Scientist: The binder covers a stretch of β-sheet, with neighboring loops and a helical patch, on the ribosomal silencing factor RsfS from Acidobacteriota.

The target sequence is: MDAEIFSRLQKVVAAMEAKKAYHLLALDVSGKTSIADAFVLCSVASSRQAQAVADEVDRVLAQAGVHALSVEGYLHGTWILMDYGDFVLHIFQEDRREYYGLERLWGDAPDITAALRPPQSL

The starting 64-residue minibinder is: MKFTKNERRVILYISKIHAAGEVEGLDLSIDEIIDLGVEIAKENKDKKKLSYEEIKELVKEKLQ

Computed backbone of the complex, before any changes:
């Protein structure tokens, strides 16, 4: 995976955690599809929290000059999709069956979630 | 070969529809989802931005 894409994904995971998203899953799909290099999934407790996560990701990446190609579902906040080209983010209100549907669709992809986090204290 | 912004949008919506299980009998590989999205986007290039529901109906038509 390209180091610049990895650095941007680290910012995404940090932004999601800062807004208390849960059930984070980052998949390296660069060898699996031509649509993106990574997919990042998370769940939130409410539609307003979904919007807050999307806003924080947008803010942090925009500071680095990175902008989404499109954002879908923001107004409803039940399933927000943020397409950055090299990676795609899915923000779900609550744990939904659709989360597992995406996980299954990409199920052979390496899980890089832990690698995107700084080492945690023991 | 890169995808247009509209092609990407349609592809990603089909993946959402597939993952949601909203269309009975829809069971596509990743490559089939991409191909279907390109096809639908190409066939509808002269229309305004397709909604999620419009894309779902077009997917259902392709299964018949």
């Amino acid at each position: 995976m390209d180091a610049e894409i990895f650095s941007r994904l680290q910012k995404v995971v940090a932004a999601m955690e800062a807004k208390k998203a849960y059930h984070l899953l980052a998949l390296d799909v660069s060898g699996k599809t031509s649509i993106a290099d990574a997919f990042v999934l998370c769940s939130v407790a409410s539609s307003r929290q979904a919007q807050a996560v999307a806003d924080e990701v947008d803010r942090v990446l925009a500071q680095a000059g990175v902008h989404a190609l499109s954002v879908e579902g923001y107004l409803h906040g039940t399933w927000i999709l943020m397409d950055y080209g090299d990676f795609v983010l899915h923000i779900f209100q609550e744990d939904r069956r659709e989360y597992y549907g995406l996980e299954r669709l990409w199920g052979d992809a390496p899980d890089i979630t832990a690698a995107l986090r700084p080492p945690q204290s023991l | 070969m890169k995808f247009t912004k509209n092609e990407r949008r349609v592809i990603l919506y089909i993946s959402k529809i597939h993952a949601a299980g909203e269309v009975e009998g829809l069971d596509l590989s990743i490559d089939e989802i991409i191909d279907l999205g390109v096809e639908i986007a190409k066939e509808n290039k002269d229309k305004k931005k397709l909604s999620y529901e419009e894309i779902k109906e077009l997917v259902k038509e392709k299964l018949q």

How do they meet?

Colleague: The binder's first helix crosses the sheet, placing Leu12 on target Leu81, Asp83 and Val88, while its second helix meets target Leu105 and Trp106. All structures and binding outcomes here are computed predictions, with no measurements behind them. Each candidate mutates the template, meaning the best binder so far, and is compared with it.

Scientist: What happens with Ala19→Met and Ala20→Arg in the first helix, plus Ile33→Val in the second?

Colleague: Predicted affinity decreases. Met19 reaches target His90 and Leu102, and Arg20 forms salt bridges with target Glu94 and Glu98. However, the backbone hydrogen bond from position 20 to target Arg97 disappears, and Val33 only grazes target Leu105. Those losses may outweigh the gains.

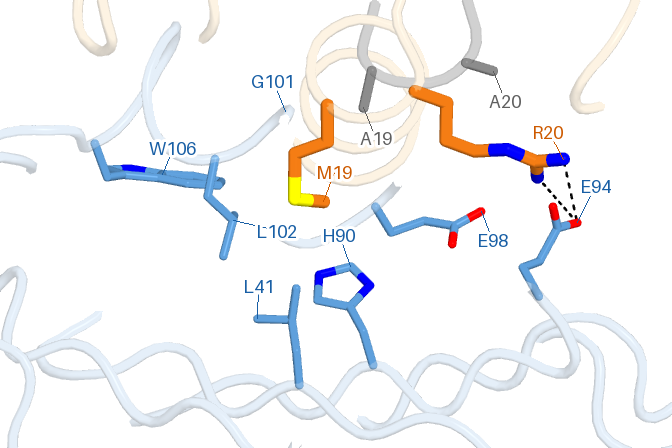
Ala19→Met and Ala20→Arg near target His90, Glu94, Glu98 and Leu102, with old side chains gray, new ones orange and target residues blue. Only one of the repeated predictions is pictured each time, with dashes for its possible hydrogen bonds; only those that persist from model to model count as bonds in the text.

Scientist: And Ser15→Met in the first helix with Ile30→Gln in the second?

Colleague: This candidate is predicted to bind far better and becomes the template. Ser15 skims target Leu102 and Leu105, whereas Met15 brushes target Phe39, Leu81 and His90. Gln30 keeps isoleucine's partners, target Leu105 and Trp106. The salt bridge to target Glu72 passes from binder Arg9 to Lys16. These modest changes don't readily explain so large a gain, and neither mutation can take sole credit.

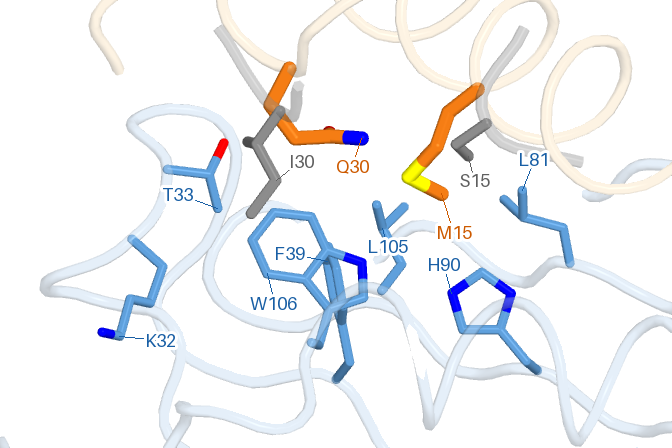
Ser15→Met and Ile30→Gln with target Phe39, Leu81, His90, Leu105 and Trp106.

Scientist: What about Arg9→Gln and Met15→Tyr, both in the first helix?

Colleague: The calculation strongly disfavors them. Gln9 gives up arginine's contact with target Ser70. Tyr15 lies against target Leu105 and Trp106, perhaps because a rigid ring fits poorly where flexible methionine sits.

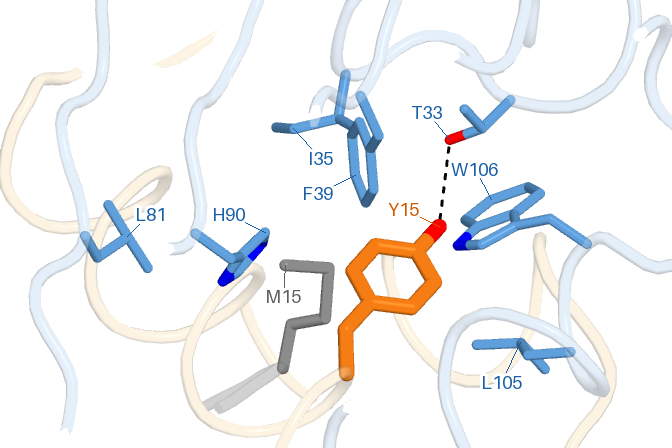
Met15→Tyr among target Phe39, His90, Leu105 and Trp106.

Scientist: How about Lys2→Asn and Phe3→Val in the opening loop, with Arg8→Val in the first helix?

Colleague: Predicted affinity decreases sharply, and no reliable bound arrangement emerges. In the template, Lys2 and Phe3 rest on target Ser34, with Phe3 also covering target Ile35. Arg8 pairs with target Asp83 and hydrogen-bonds to the target backbone at Ile35 and Gly85. Valine's side chain can do neither, which plausibly contributes.

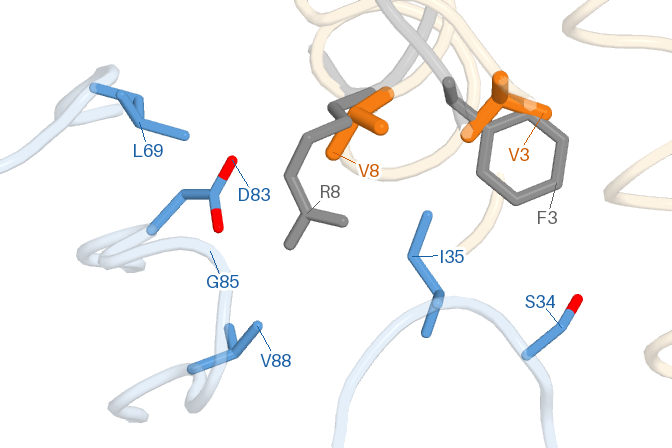
Arg8→Val and Phe3→Val laid onto the earlier design's pose, near target Ser34, Ile35, Asp83 and Gly85.

Scientist: Suppose Asn6→Lys, in the first helix, accompanies Ala19→Met and Ile33→Val?

Colleague: That is a much poorer predicted binder. Position 6 has no lasting target contact either way. The binder shifts, position 19 trades target Trp79 for Leu102 and Trp106, and binder Lys16 loses its salt bridge. Which mutation drives the shift is unclear.

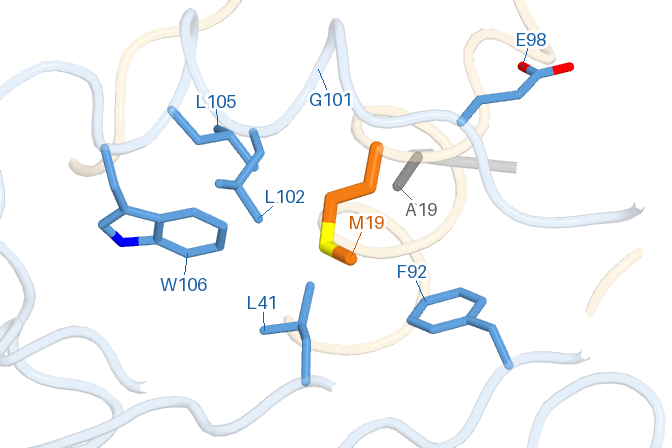
Ala19→Met beside target Gly101, Leu102 and Trp106.

Scientist: What do Tyr13→Phe and His18→Met in the first helix do alongside Gln30→Ile?

Colleague: They are computed to be unfavorable. The binder docks differently: position 13 leaves target Glu72, previously unengaged position 18 finds target Trp79 and Tyr100, and position 30 exchanges target Trp106 for Leu102. The new nonpolar contacts apparently don't compensate.

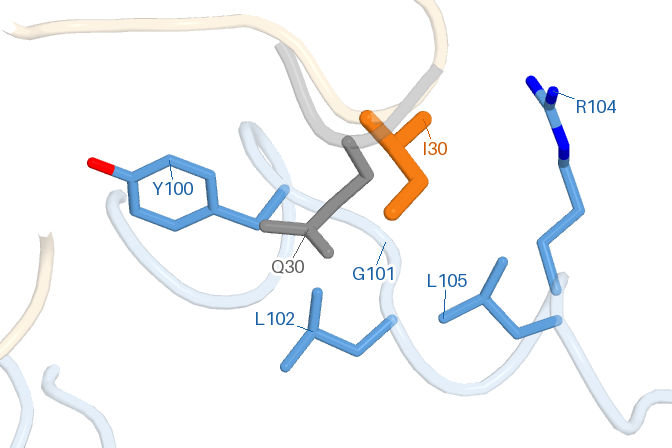
Gln30→Ile near target Leu102 and Leu105, with the old binder laid onto the new pose.

Scientist: And Phe3→Met with Leu12→Arg and Lys16→Phe in the first helix?

Colleague: The candidate is predicted to bind far worse and cannot be placed with confidence. Arginine puts a charge where Leu12 nestles among target Ile35, Leu81 and Val88, which is probably costly. Phenylalanine also cannot reproduce Lys16's salt bridge or its hydrogen bond to the backbone of target Trp79.

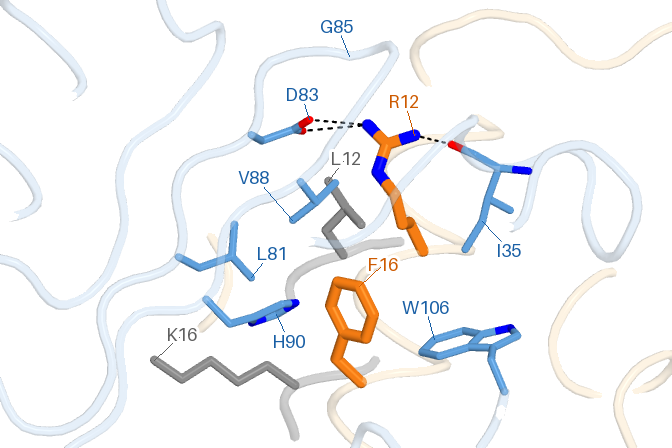
Leu12→Arg and Lys16→Phe with target Ile35, Leu81, Asp83 and Val88.

Scientist: How do Ile11→Val and Ala19→Leu fare in that helix?

Colleague: They are disfavored by the calculation. Val11 still touches target Ile35, and Leu19 keeps target Trp79 while adding Gly101 and Leu102. The contacts don't explain the decline.

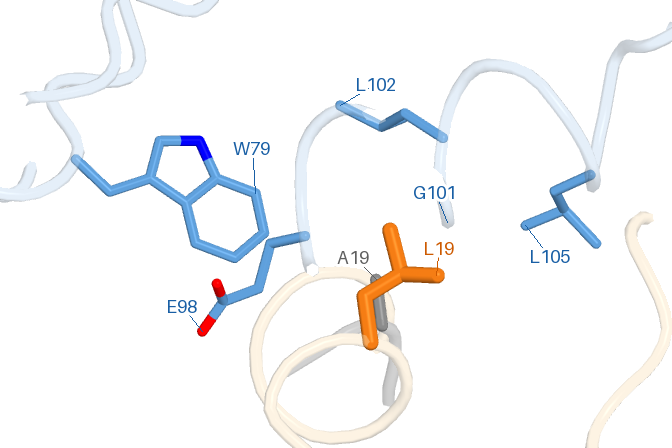
Ala19→Leu beside target Trp79, Gly101 and Leu102.

Scientist: What about Lys16→Trp and Ala20→Arg, with Tyr52→Lys in the third helix?

Colleague: Predicted affinity decreases greatly. In a different pose, Trp16 lies against target Glu72, Trp79 and Leu81, Arg20 merely skims target Gly73, and Lys52 turns tyrosine's contact with target Glu72 into a salt bridge. Trp16 hydrogen-bonds to that glutamate too, but these seem poor substitutes for Lys16's interactions.

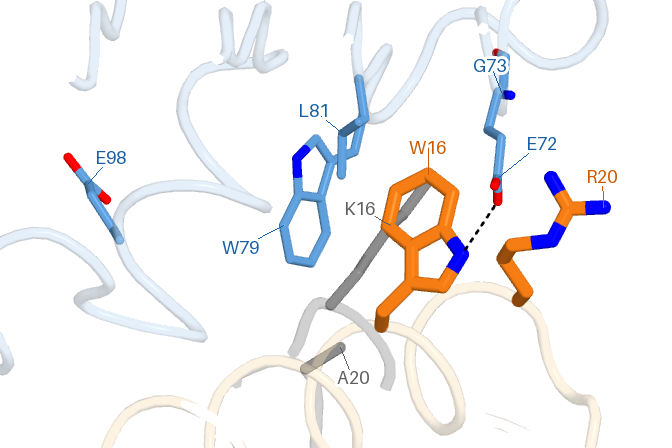
Lys16→Trp and Ala20→Arg near target Glu72, Gly73, Trp79 and Leu81.

Scientist: And Lys5→Trp, Tyr13→Arg and Met15→Phe, all in the first helix?

Colleague: Together they are computed to be very unfavorable. Trp5 stays on target Leu69, and Arg13 adds a salt bridge to target Glu72. Phe15, like Tyr15 earlier, settles on target Leu105 and Trp106. That suggests rings suit position 15 poorly, though neither appears in isolation.

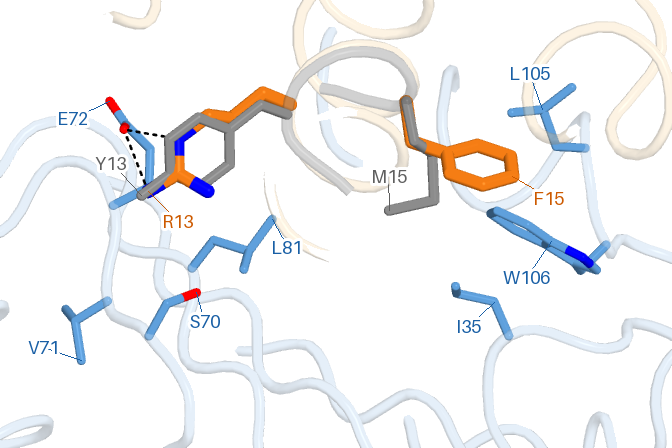
Tyr13→Arg and Met15→Phe with target Glu72, Leu105 and Trp106.

Scientist: What follows from Leu12→Phe, Gln30→Ile and Tyr52→Val?

Colleague: They give a far poorer predicted binder, docked differently. Phe12 keeps target Ile35 but abandons Leu81, Asp83 and Val88 for His90, Leu102 and Trp106. Binder Ile30 moves to target Tyr99 and Tyr100, and Val52 loses target Glu72. Leucine's niche may be too tight for a ring.

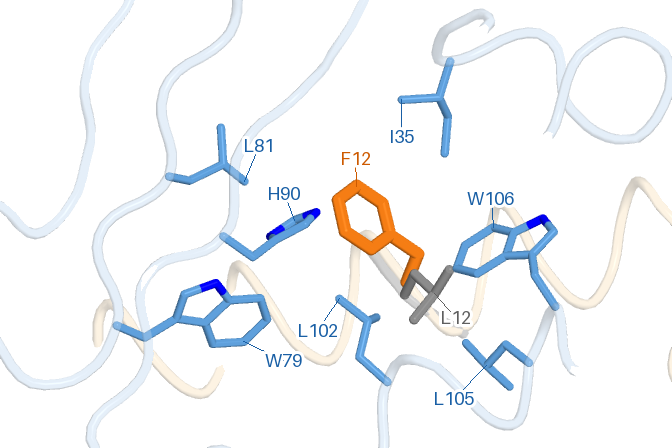
Leu12→Phe near target Ile35, His90, Leu102 and Trp106, with the old binder laid onto the new pose.

Scientist: How about Phe3→Tyr and Tyr13→Phe, with Ser29→Asp in the loop before the second helix?

Colleague: Predicted affinity is essentially unchanged, so the template stays. Tyr3 adds a hydrogen bond to target Ser34, Phe13 gains target Trp79 and Leu81, and Asp29 brushes target Leu105. But the pose shifts, Leu12 loses target Ile35, and Lys16 loses its salt bridge, so the changes may cancel.

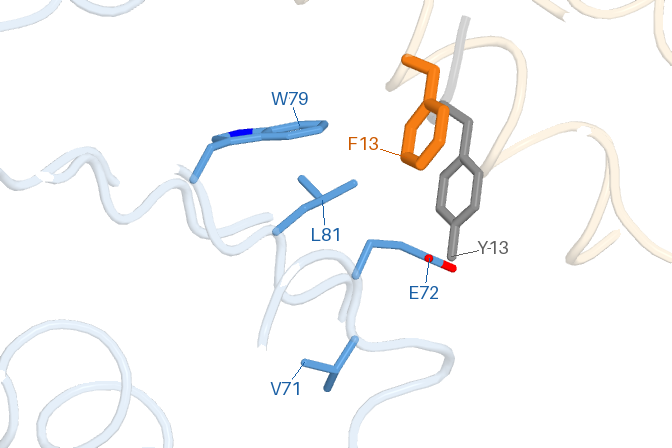
Tyr13→Phe beside target Glu72, Trp79 and Leu81.

Scientist: And Lys2→Met, Phe3→Trp and Leu12→Pro?

Colleague: The calculation heavily disfavors this candidate. Both loop positions leave target Ser34, with Trp3 moving to target Leu105, and Pro12 meets target Leu102 instead of the sheet. Proline lacks the backbone hydrogen a helix needs, so it may distort the main binding helix.

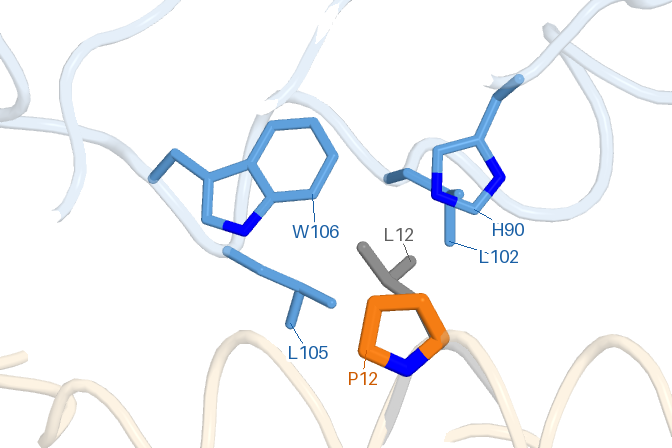
Leu12→Pro near target His90 and Leu102, with the old binder laid onto the new pose.

Scientist: What happens with Phe3→Tyr, Ala19→Met and Ile33→Val?

Colleague: Predicted affinity increases, and all three enter the template. Tyr3 hydrogen-bonds to target Ser34 while preserving the ring's packing. Met19 keeps alanine's contact with target Trp79 and extends to target Gly101 and Leu102, linking sheet and helix. Position 33 remains unengaged. Each mutation appears earlier in candidates without a gain, so the combination seems to matter.

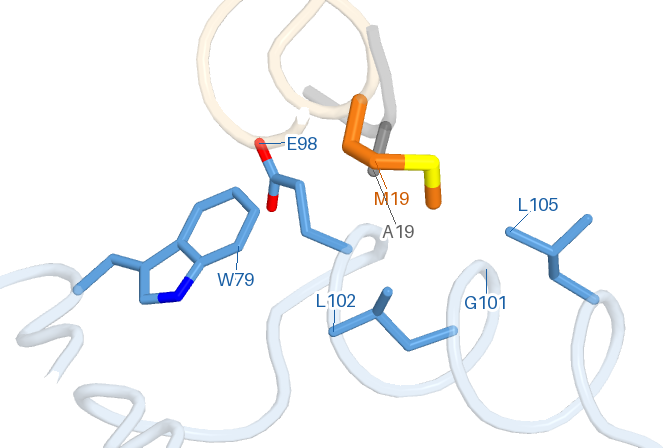
Ala19→Met with target Trp79, Gly101 and Leu102.

Scientist: What about Tyr3→Phe with Glu24→Asp, in the loop after the first helix?

Colleague: That candidate is predicted to bind much worse. Phe3 retains the packing but loses the hydrogen bond to target Ser34. The binder shifts, and Lys16 parts from target Glu72. This suggests the hydroxyl matters, although position 24, which has no stable target contact, could act indirectly.

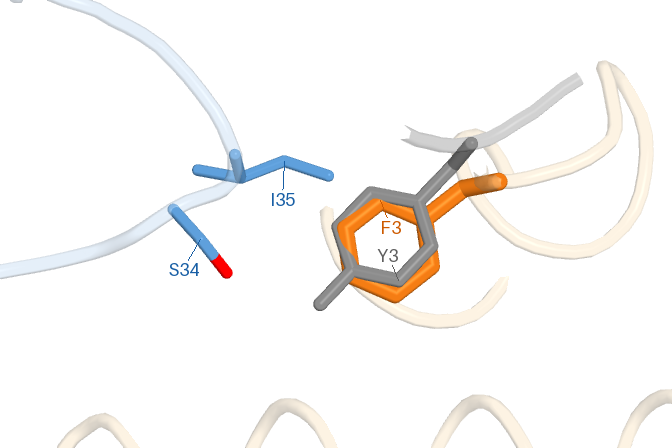
Tyr3→Phe beside target Ser34 and Ile35.

Scientist: And Arg9→Glu, Lys16→Thr and Gln30→Ile?

Colleague: They are computed to be strongly unfavorable. Position 9 leaves target Ser70 and brings a negative charge beside target Glu72, while Thr16, now against target Trp79 and Tyr100, cannot supply lysine's salt bridge. Repulsion probably replaces attraction. Ile30 keeps glutamine's partners despite a shifted pose.

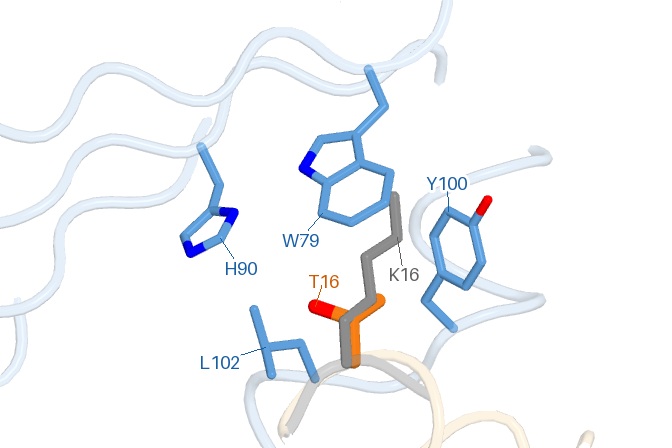
Lys16→Thr near target Trp79 and Tyr100, with the old binder laid onto the new pose.

Scientist: How do Met19→Ala and Gln30→Ile fare?

Colleague: Predicted affinity decreases steeply. Ala19 no longer reaches target Trp79, and binder Lys16 loses both its salt bridge and its hydrogen bond to the target backbone. Ile30 still meets target Leu105 and Trp106. Either mutation could be unsettling the first helix's placement.

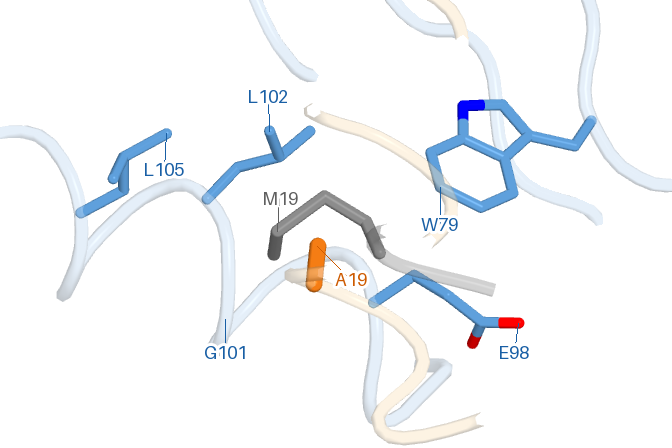
Met19→Ala with target Trp79, Gly101 and Leu102.

Scientist: And Met19→Gln and Gln30→Asp, with Lys56→Leu in the third helix?

Colleague: This is a much poorer predicted binder. Gln19 trades target Trp79 for Leu105, while Asp30 leaves target Leu105 and hydrogen-bonds to target Thr33. Position 56 stays out of the interface, and Lys16 again loses its salt bridge. Added polarity at 19 and a charge at 30 may suit this largely nonpolar patch poorly.

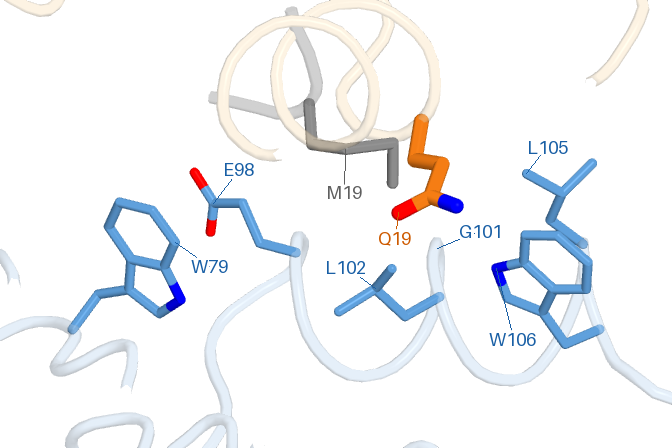
Met19→Gln among target Trp79, Gly101, Leu102 and Leu105.

Scientist: Which design comes out best overall?

Colleague: The one carrying Phe3→Tyr, Ser15→Met, Ala19→Met, Ile30→Gln and Ile33→Val. It is predicted to bind far better than the start, with a confidently modelled interface.

Its sequence is: MKYTKNERRVILYIMKIHMAGEVEGLDLSQDEVIDLGVEIAKENKDKKKLSYEEIKELVKEKLQ

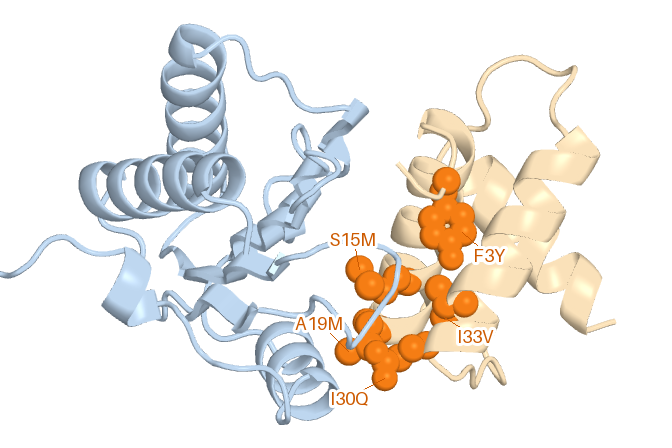
The whole final complex, with the target pale blue, the binder pale orange and side chains that differ from the start as orange spheres.

Scientist: So what does this target want from a binder?

Colleague: The predictions favor a helix with Leu12 in the nonpolar niche formed by target Ile35, Leu81 and Val88, flanked by two positive side chains: Arg8 for target Asp83 and Lys16 for target Glu72, each also hydrogen-bonding to the target backbone. Around that core, they favor tyrosine at 3 for target Ser34 and Ile35, flexible methionines at 15 and 19, and neutral glutamine at 30 against target Leu105 and Trp106.

Because the mutations come in groups, these individual preferences are inferences. With that caution, the predictions argue against rings at 15, a charge, ring or proline at 12, acidic side chains at 9 or 30, and giving up the positive charges at 8 and 16.